# A minibinder for a helical face of a GreA/GreB domain protein

A phenylalanine stood out from a helix of the target, offering its ring to the binder amid charged and polar neighbours. The target was the transcription elongation factor GreA/GreB C-terminal domain-containing protein of *Pararcticibacter amylolyticus*, and the binder was a helical miniprotein of 88 residues.

Target sequence: MVRETRLILTETDFRLLTEFLMEDLHMPVYNRKKLQWKLKTARIVDKEWLPLNVVTTNSNVLVLNTTKNQTFTVHIVSPEDYDGSSHQILVSDPLAVALLGYSRGEDVECELPSGINRLKVLSVCQLSTGEVLV

Starting design: MSERERLLRKYMRDGRVRKALINGKSLSQFNLAEIDPEAAEAQERFSRAVSGFSSPEETEAYLDENPEAFERVVNAATRKFLRELDAN

This is the structural model for those sequences.
């Protein structure tokens, strides 16, 4: 049997993204369709079973934007842990919507104000609640 | 399939429908009529009742007194969301 690549979400991330999709009216059509596909197809697991290289809330993610040849870091946080620190983003951010559920080494496309950008996940550092690295 | 649908129903109940009613917001009746006309009618009845309440406690009591109608609204809203999800 051929092993299929698929996105993996914790139940918490599945909930946060679902609630965002239910409430958001302004998401670009491209990003909305990608999010709908993610929610329809992703495997939902408990956090204890989440592979360490999967992008999840409360993780630091090193990203290469291959369209712009720029590297950057984001800290995807859950709403209860958000404090406005540098690089923190919530599930409402287009980058978080695009990246959640992907693993290190994978590529994802996302519509930003500059147009469709291709992002590569270079590394993922999953953090425990209360462990915030800057 | 049923686990994902069960989770979505829970999120619709606890997040979108309940919060909208507690905050005094109207739910769109047009979005439910094509799914379940009786759910759309219940949604309108809830919106009308809640607009007359002055506290969240009154809203919670009203929902507790009308659990079957409330769940019918939740189920119809969930089915509508699932249809939109499957269309893409």
């Amino acid at each position: 049997m051929v092993r299929e690549t698929r996105l993996i979400l914790t139940e918490t991330d599945f909930r946060l993204l679902t609630e965002f999709l239910m409430e958001d009216l302004h998401m670009p059509v491209y990003n909305r369709k990608k999010l709908q596909w993610k929610l329809k197809t992703a495997r939902i697991v408990d956090k204890e079973w989440l592979p360490l290289n999967v992008v999840t809330t409360n993780s630091n993610v090193l990203v290469l934007n291959t369209t712009k040849n720029q590297t950057f870091t984001v800290h995807i946080v859950s709403p209860e842990d958000y404090d406005g620190s540098s690089h923190q983003i919530l599930v409402s951010d287009p980058l978080a919507v695009a990246l959640l559920g992907y693993s290190r080494g994978e590529d994802v496309e996302c519509e930003l104000p500059s147009g469709i950008n291709r992002l590569k996940v270079l590394s993922v550092c999953q953090l425990s609640t209360g462990e915030v690295l800057v | 399939m049923s686990e994902r649908e069960r989770l979505l129903r829970k999120y619709m109940r606890d997040g979108r429908v309940r919060k909208a009613l507690i905050n005094g917001k109207s739910l769109s009746q047009f979005n439910l009529a094509e799914i379940d006309p009786e759910a759309a009618e219940a949604q309108e009845r809830f919106s009308r009742a809640v607009s007359g309440f002055s506290s969240p406690e009154e809203t919670e009591a009203y929902l507790d007194e009308n659990p079957e109608a409330f769940e019918r609204v939740v189920n119809a809203a969930t089915r509508k969301f699932l249809r939109e999800l499957d269309a893409n």

Every structure and every effect on binding described here was predicted by computation, and none was measured.

In the starting model, Arg4, Leu7, Leu8 and Tyr11 of the binder's first helix surrounded that ring, target Phe14. Binder Met12 and Arg16 met target Met22, as did Phe81 from the fifth helix, while binder Leu85 and Asn88 lay against target Gln36. Each round applied several mutations together to the running best. Below, target residues are identified as such, and all others belong to the binder.

## The first helix and its surroundings

Round 1 combined Tyr11→Asn, Arg16→Phe and Leu85→His, and predicted binding was greatly reduced. Tyr11 had covered target Phe14, Arg15 and Thr18, Arg16 had hydrogen-bonded to the backbone of target Met22, and Leu85 had rested on target Gln36. The variant could not be placed reliably on the target. Trading a broad ring for a small amide plausibly cost packing, although the other mutations may have contributed.

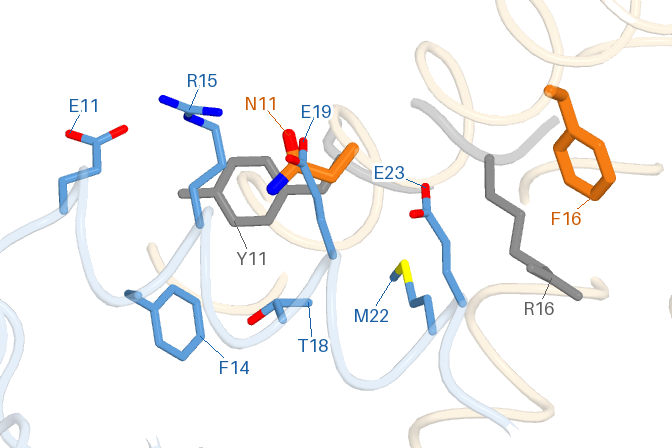
Tyr11→Asn and Arg16→Phe are overlaid on the earlier pose near target Phe14, Arg15, Thr18 and Met22, with old side chains gray, new ones orange and target residues blue. These views use one predicted model apiece and draw its polar contacts as dashes; a bond that most other predictions lack is treated as absent in the text.

With Arg4→Ala, Arg16→Glu and Leu85→Lys, the round 2 variant was expected to be a much weaker binder. Arg4 had lain against target Phe14 and Lys40 and hydrogen-bonded to the backbone of target Leu39 and Ala42, which an alanine side chain cannot do. The other mutations put an acid near target Glu23 and a charge where leucine had met target Gln36. No dependable pose emerged to distinguish these possible causes.

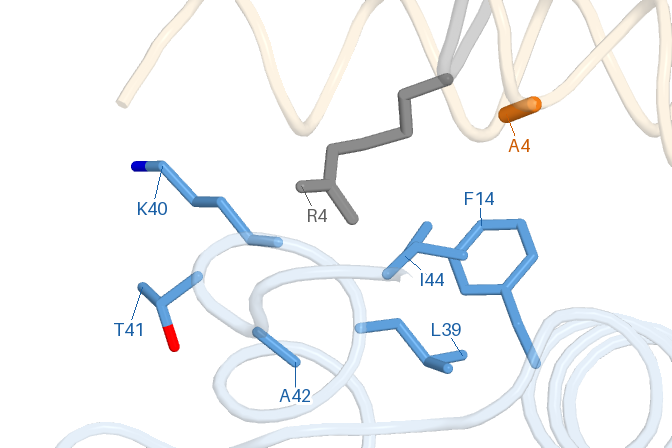
Arg4→Ala is shown with target Phe14, Leu39, Lys40 and Ala42.

Round 3 introduced Arg16→Leu, Ser26→Phe and Lys80→Arg; predicted binding was improved, and the variant became the running best. Leu16 gave up the arginine's hold on target Met22, and positions 26 and 80, in the second and fifth helices, made no lasting contact before or after. Instead, Tyr11 reached target Met22 and Gln29 hydrogen-bonded to its backbone. The benefit may therefore have come from a resettling around the methionine.

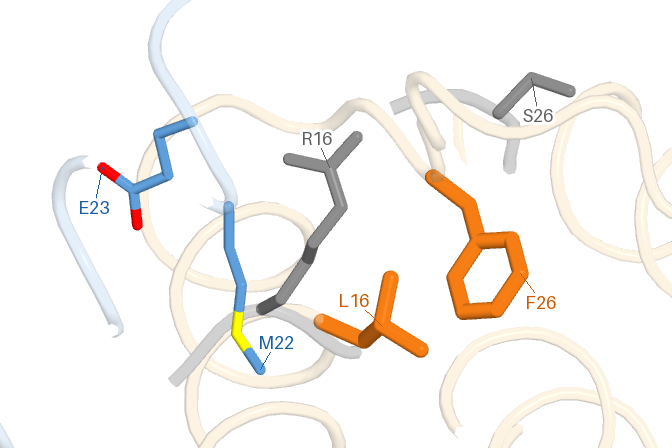
Arg16→Leu and Ser26→Phe are shown with target Met22 and Glu23.

## The rim of the site and the scaffold behind it

Arg9→Glu, Asn31→Gly and Thr59→Val followed in round 4, and predicted binding fell sharply. These positions, in the first helix, a loop and the fourth helix, had no stable contact with the target in either model. Nevertheless, Gln29 lost its bond to target Met22, and Asn88 lost its packing on target Lys33 and its bond to target Gln36. An indirect effect, perhaps from a more flexible loop, was possible.

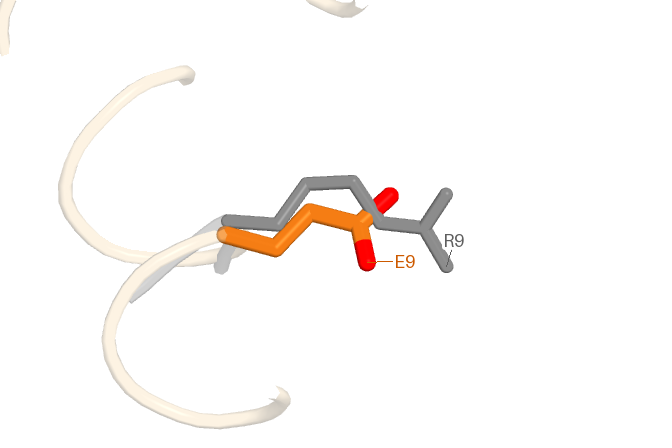
Arg9→Glu is shown, with no target residue near enough to draw.

The round 5 variant carried Gln29→Phe, Asp86→Tyr and Asn88→Leu and was expected to be a weaker binder. Phe29 only grazed target Met22, where glutamine had bonded to the backbone, and Leu88 let go of target Lys33 and Gln36. Tyr11 also slipped off target Met22. Tyr86 settled against target Lys40 and Arg18 paired with target Glu19, but these gains apparently did not repay the loss of the hydrogen-bonding amides.

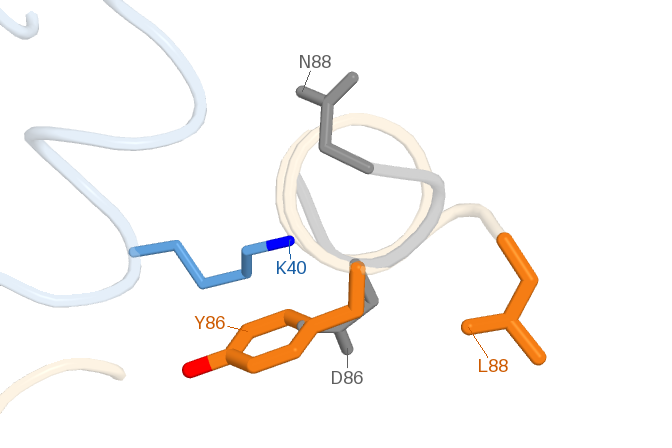
Asn88→Leu and Asp86→Tyr are shown with target Lys40, the old binder overlaid on the new pose.

In round 6, Arg9→Glu, Gln29→Arg and Ala77→Ile together reduced predicted binding. Arg29 lay along target Met22 and Leu25, but it lacked the glutamine's hydrogen bond and brought a positive charge close to target Arg32. Positions 9 and 77 stayed out of regular contact, making the lost bond and the repulsion the most direct, though unproven, explanations.

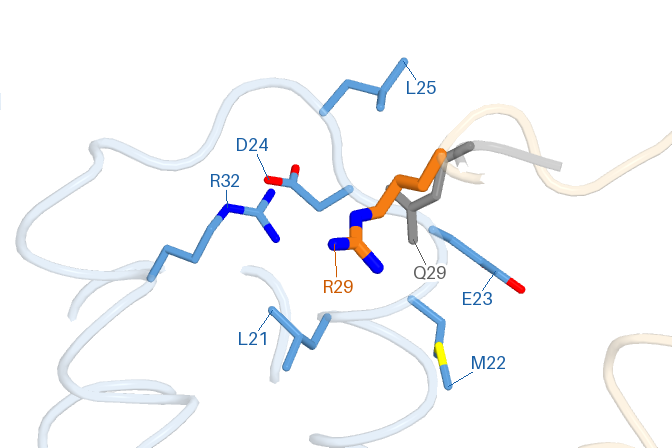
Gln29→Arg is shown with target Met22, Leu25 and Arg32.

Round 7 brought Leu21→Pro, Ile35→Ala and Phe53→Leu, giving what was expected to be a weaker binder. None of these positions engaged the target before or after, and Arg4 even gained a bond to the backbone of target Lys40, so the contacts did not explain the result. Proline in the first helix, or smaller side chains in the loops, may have unsettled the fold.

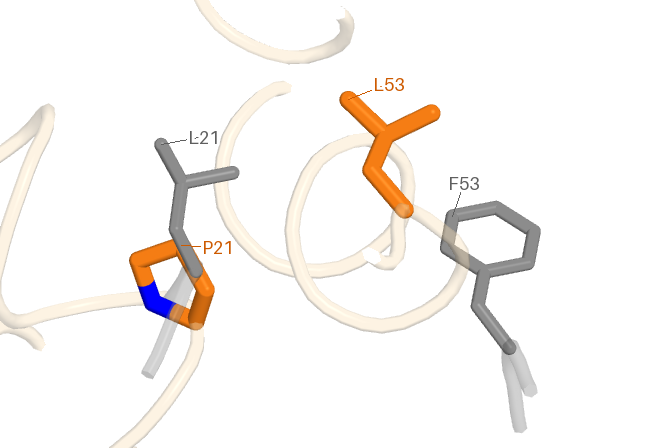
Leu21→Pro and Phe53→Leu are shown, with no target residue within drawing range.

After Arg18→Asn, Gln29→Asn and Phe81→Tyr in round 8, predicted binding was much reduced. Arg18 had formed a salt bridge with target Glu23, Gln29 had reached the backbone of target Met22, and Phe81 had sat against target Thr18, Leu21 and Met22. The variant had no trustworthy pose. The asparagines may have been too short, and the tyrosine hydroxyl ill suited to a largely nonpolar patch.

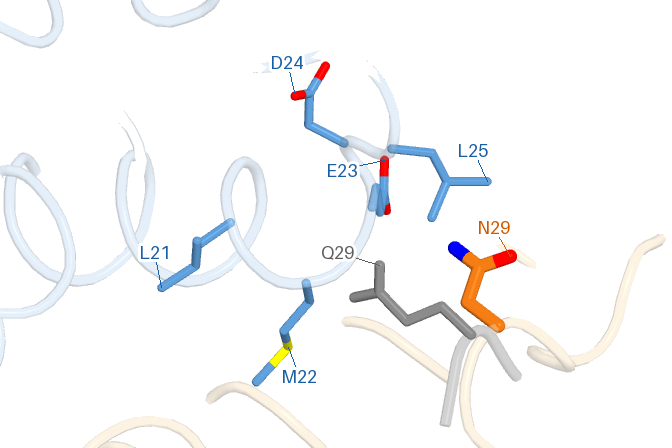
Gln29→Asn is shown beside the target stretch from Leu21 to Leu25.

Round 9 paired Gly24→Pro with Leu63→Ile, and the result, expected to be a stronger binder, became the running best. Neither position, in the second and fourth helices, contacted the target consistently. Elsewhere, Leu16 now leaned on target Met22 and Glu23, and Glu84 formed a salt bridge with target Arg32. Proline restricts a backbone that glycine leaves free, so it may have steadied the second helix, but its effect was not isolated.

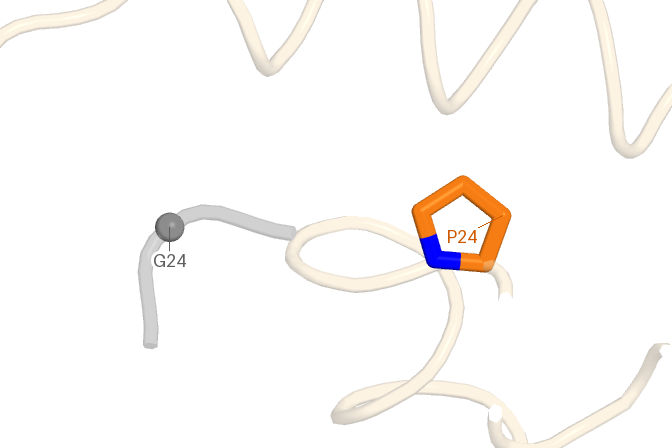
Gly24→Pro is shown with the old binder overlaid on the new pose and no target residue close enough to draw.

## The fifth helix

Phe81→Leu, Leu85→Val and Asn88→Gln, in round 10, greatly reduced predicted binding. Leu81 kept contact with target Thr18 and Met22 but no longer reached target Leu21. Position 85 moved from target Gln36 to target Leu39 and Lys40, while position 88 remained marginal. Met12 and Leu16 both lost target Met22, suggesting that the smaller side chains had disturbed packing across the site.

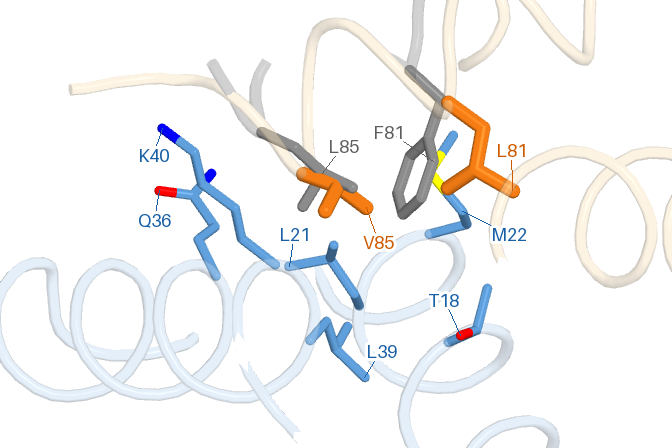
Leu85→Val and Phe81→Leu are shown with target Thr18, Leu21, Met22, Gln36, Leu39 and Lys40.

Round 11 combined Phe30→Ile, Phe81→Trp and Leu85→Val, and the variant was expected to be a far weaker binder. Phe30, in a loop, had only brushed target Met22, whereas Phe81 had fitted against target Thr18, Leu21 and Met22. No reliable arrangement was found for the new side chains. Tryptophan may have been too bulky, although Val85, shared with round 10, could also have been responsible.

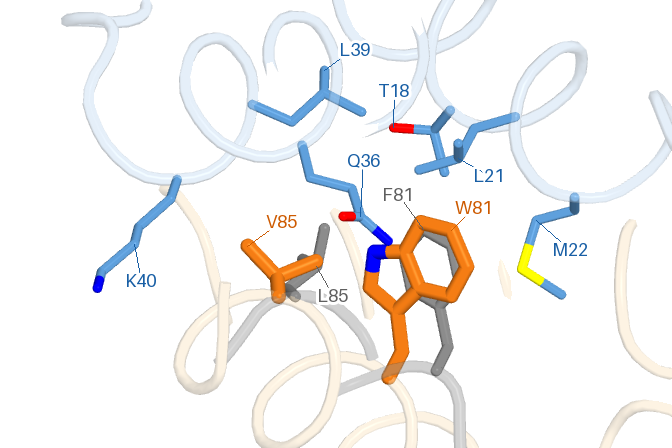
Phe81→Trp and Leu85→Val are shown with target Thr18, Leu21, Met22 and Gln36.

## Around target Phe14

Leu7→Phe, Phe26→Glu and Glu84→Phe made up round 12, in which predicted binding dropped steeply. Leu7 had touched target Phe14, Phe26 had come to rest on target Glu23, and Glu84 had bonded to target Arg32 and Gln36. With the variant's placement uncertain, crowding at the ring, repulsion between acids and the loss of a salt bridge all remained possible causes.

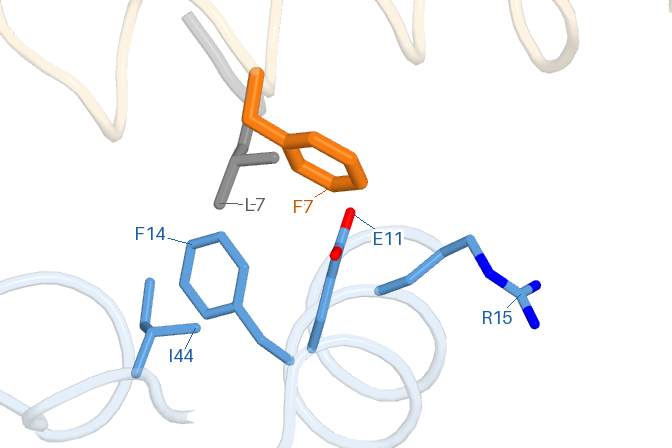
Leu7→Phe is overlaid on the earlier pose with target Glu11, Phe14, Arg15 and Ile44.

Round 13 introduced Leu8→Asp, Lys19→Glu and Phe26→Met, and predicted binding was greatly reduced. Leu8 had covered target Phe14 and Thr18, while Lys19 and Phe26 had met target Glu23, the lysine through a salt bridge. The model gave no convincing complex. Aspartate was probably costly to bury against an aromatic ring, and the charge reversal may have turned attraction into repulsion.

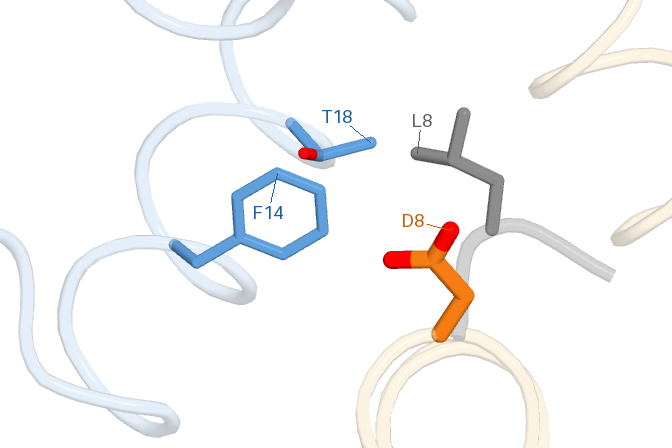
Leu8→Asp is shown with target Phe14 and Thr18.

The round 14 variant, with Leu8→Lys, Tyr11→Glu and Phe26→His, was expected to be a much weaker binder. Positions 8 and 11 withdrew from the target and the binder shifted, taking Leu7 off target Phe14 and breaking the bonds from Arg4 to target Leu39 and Ala42. His26 lay against target Glu19, Met22 and Glu23. Together with round 13, this suggested that charge of either sign was unwelcome at position 8.

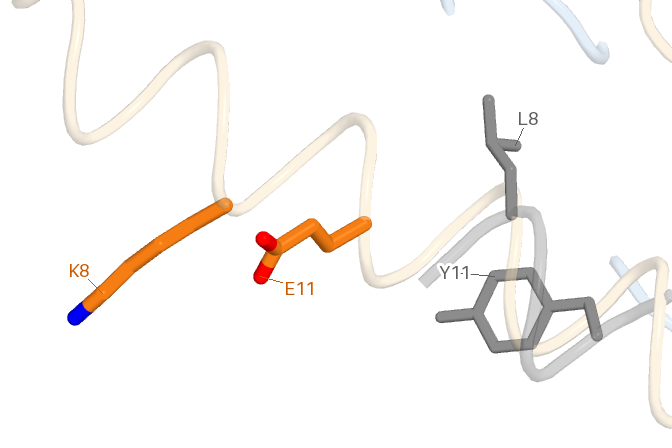
Tyr11→Glu and Leu8→Lys are shown with the old binder overlaid on the new pose and no target residue near enough to draw.

## The scaffold and the charged edges

In round 15, Pro37→Glu and Phe53→Leu left predicted binding far lower. Neither position, in the third helix and a loop, held a target contact in either model, yet Leu16 parted from target Glu23 and Gln29 lost its bond to target Met22. These changes hardly explained so large an effect. Phe53→Leu had also appeared in round 7, hinting that the ring supported the fold.

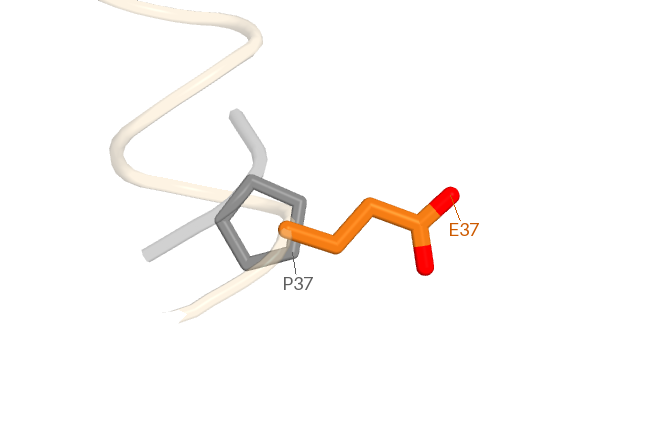
Pro37→Glu is shown with the old binder overlaid on the new pose and no target residue in drawing range.

Round 16 combined Asp14→Arg, Ala77→Ile and Arg79→Glu, which improved predicted binding and were carried into the running best. Where Asp14 had made no lasting contact, Arg14 reached from the first helix to form a salt bridge with target Glu19, despite the nearby positive charge of target Arg15. Arg18 also paired with that glutamate, although Lys19 lost target Glu23 and Leu8 lost target Thr18. Positions 77 and 79 remained outside the interface, so better charge matching was a plausible but unisolated cause.

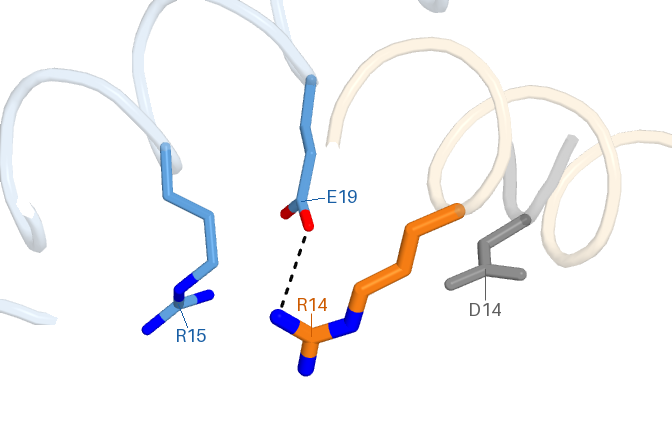
Asp14→Arg is shown with target Arg15 and Glu19, the old binder overlaid on the new pose.

With Leu16→Ser and Phe26→Ala, round 17 produced what was expected to be a much weaker binder. Leu16 had covered target Met22, but serine only skimmed target Glu19. Phe26 had by now rested on target Leu25, whereas alanine sat against target Glu23. Leu8 also lost target Phe14. The small replacements probably left too little nonpolar surface against the target.

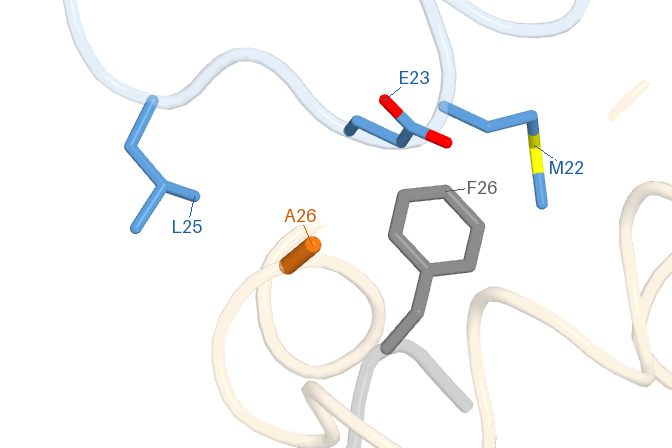
Phe26→Ala is shown with target Met22, Glu23 and Leu25, the old binder overlaid on the new pose.

Round 18 introduced Arg4→Trp, Gln29→Val and Asp86→Tyr, and predicted binding was sharply reduced. Although close to target Arg6, Arg4 had hydrogen-bonded to the backbone of target Leu39, Lys40 and Ala42. Gln29 had scarcely reached target Leu25, and the backbone of Asp86 had bonded to target Lys40. The variant could not be positioned with confidence. As in round 2, losing the arginine's hydrogen bonds was a likely contributor.

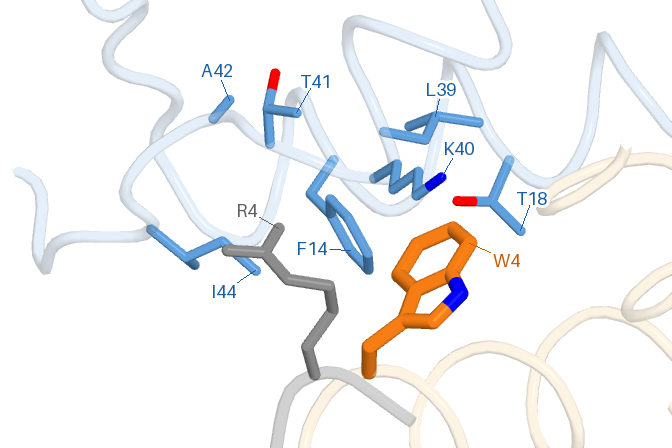
Arg4→Trp is overlaid on the earlier pose with target Phe14, Leu39, Lys40 and Ala42.

## The interface as a whole

The best design was that of round 16, which had a confidently modelled interface and was expected to be a much stronger binder than the start. It carried Arg16→Leu, Ser26→Phe and Lys80→Arg from round 3, Gly24→Pro and Leu63→Ile from round 9, and its own Asp14→Arg, Ala77→Ile and Arg79→Glu.

Final design: MSERERLLRKYMRRGLVRKALINPKFLSQFNLAEIDPEAAEAQERFSRAVSGFSSPEETEAYIDENPEAFERVVNAITERFLRELDAN

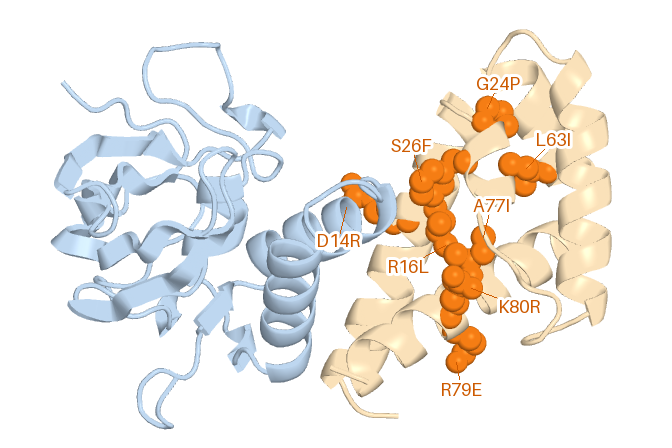
The final complex is shown with the target pale blue, the binder pale orange and side chains that differ from the start as orange spheres.

Because mutations always came in groups, preferences at single positions remained inferences. The predictions favored a nonpolar centre, with Leu7, Leu8 and Tyr11 around target Phe14, Met12, Leu16 and Phe81 around target Met22, and Phe26 and Phe30 against target Leu25. At the edges they favored Arg4 donating hydrogen bonds to the target backbone, Arg14 and Arg18 facing the acidic patch of target Glu19 and Glu23, Leu85 against target Lys40, and the Asn88 amide bonded to target Gln36.

The predictions disfavored designs that replaced Arg4, put charged or small polar residues at positions 8 and 11, resized Phe81 and Leu85, shrank positions 16 and 26, or placed a positive charge beside target Arg32. They also favored caution away from the interface, where scaffold mutations accompanied both gains and large losses in predicted binding.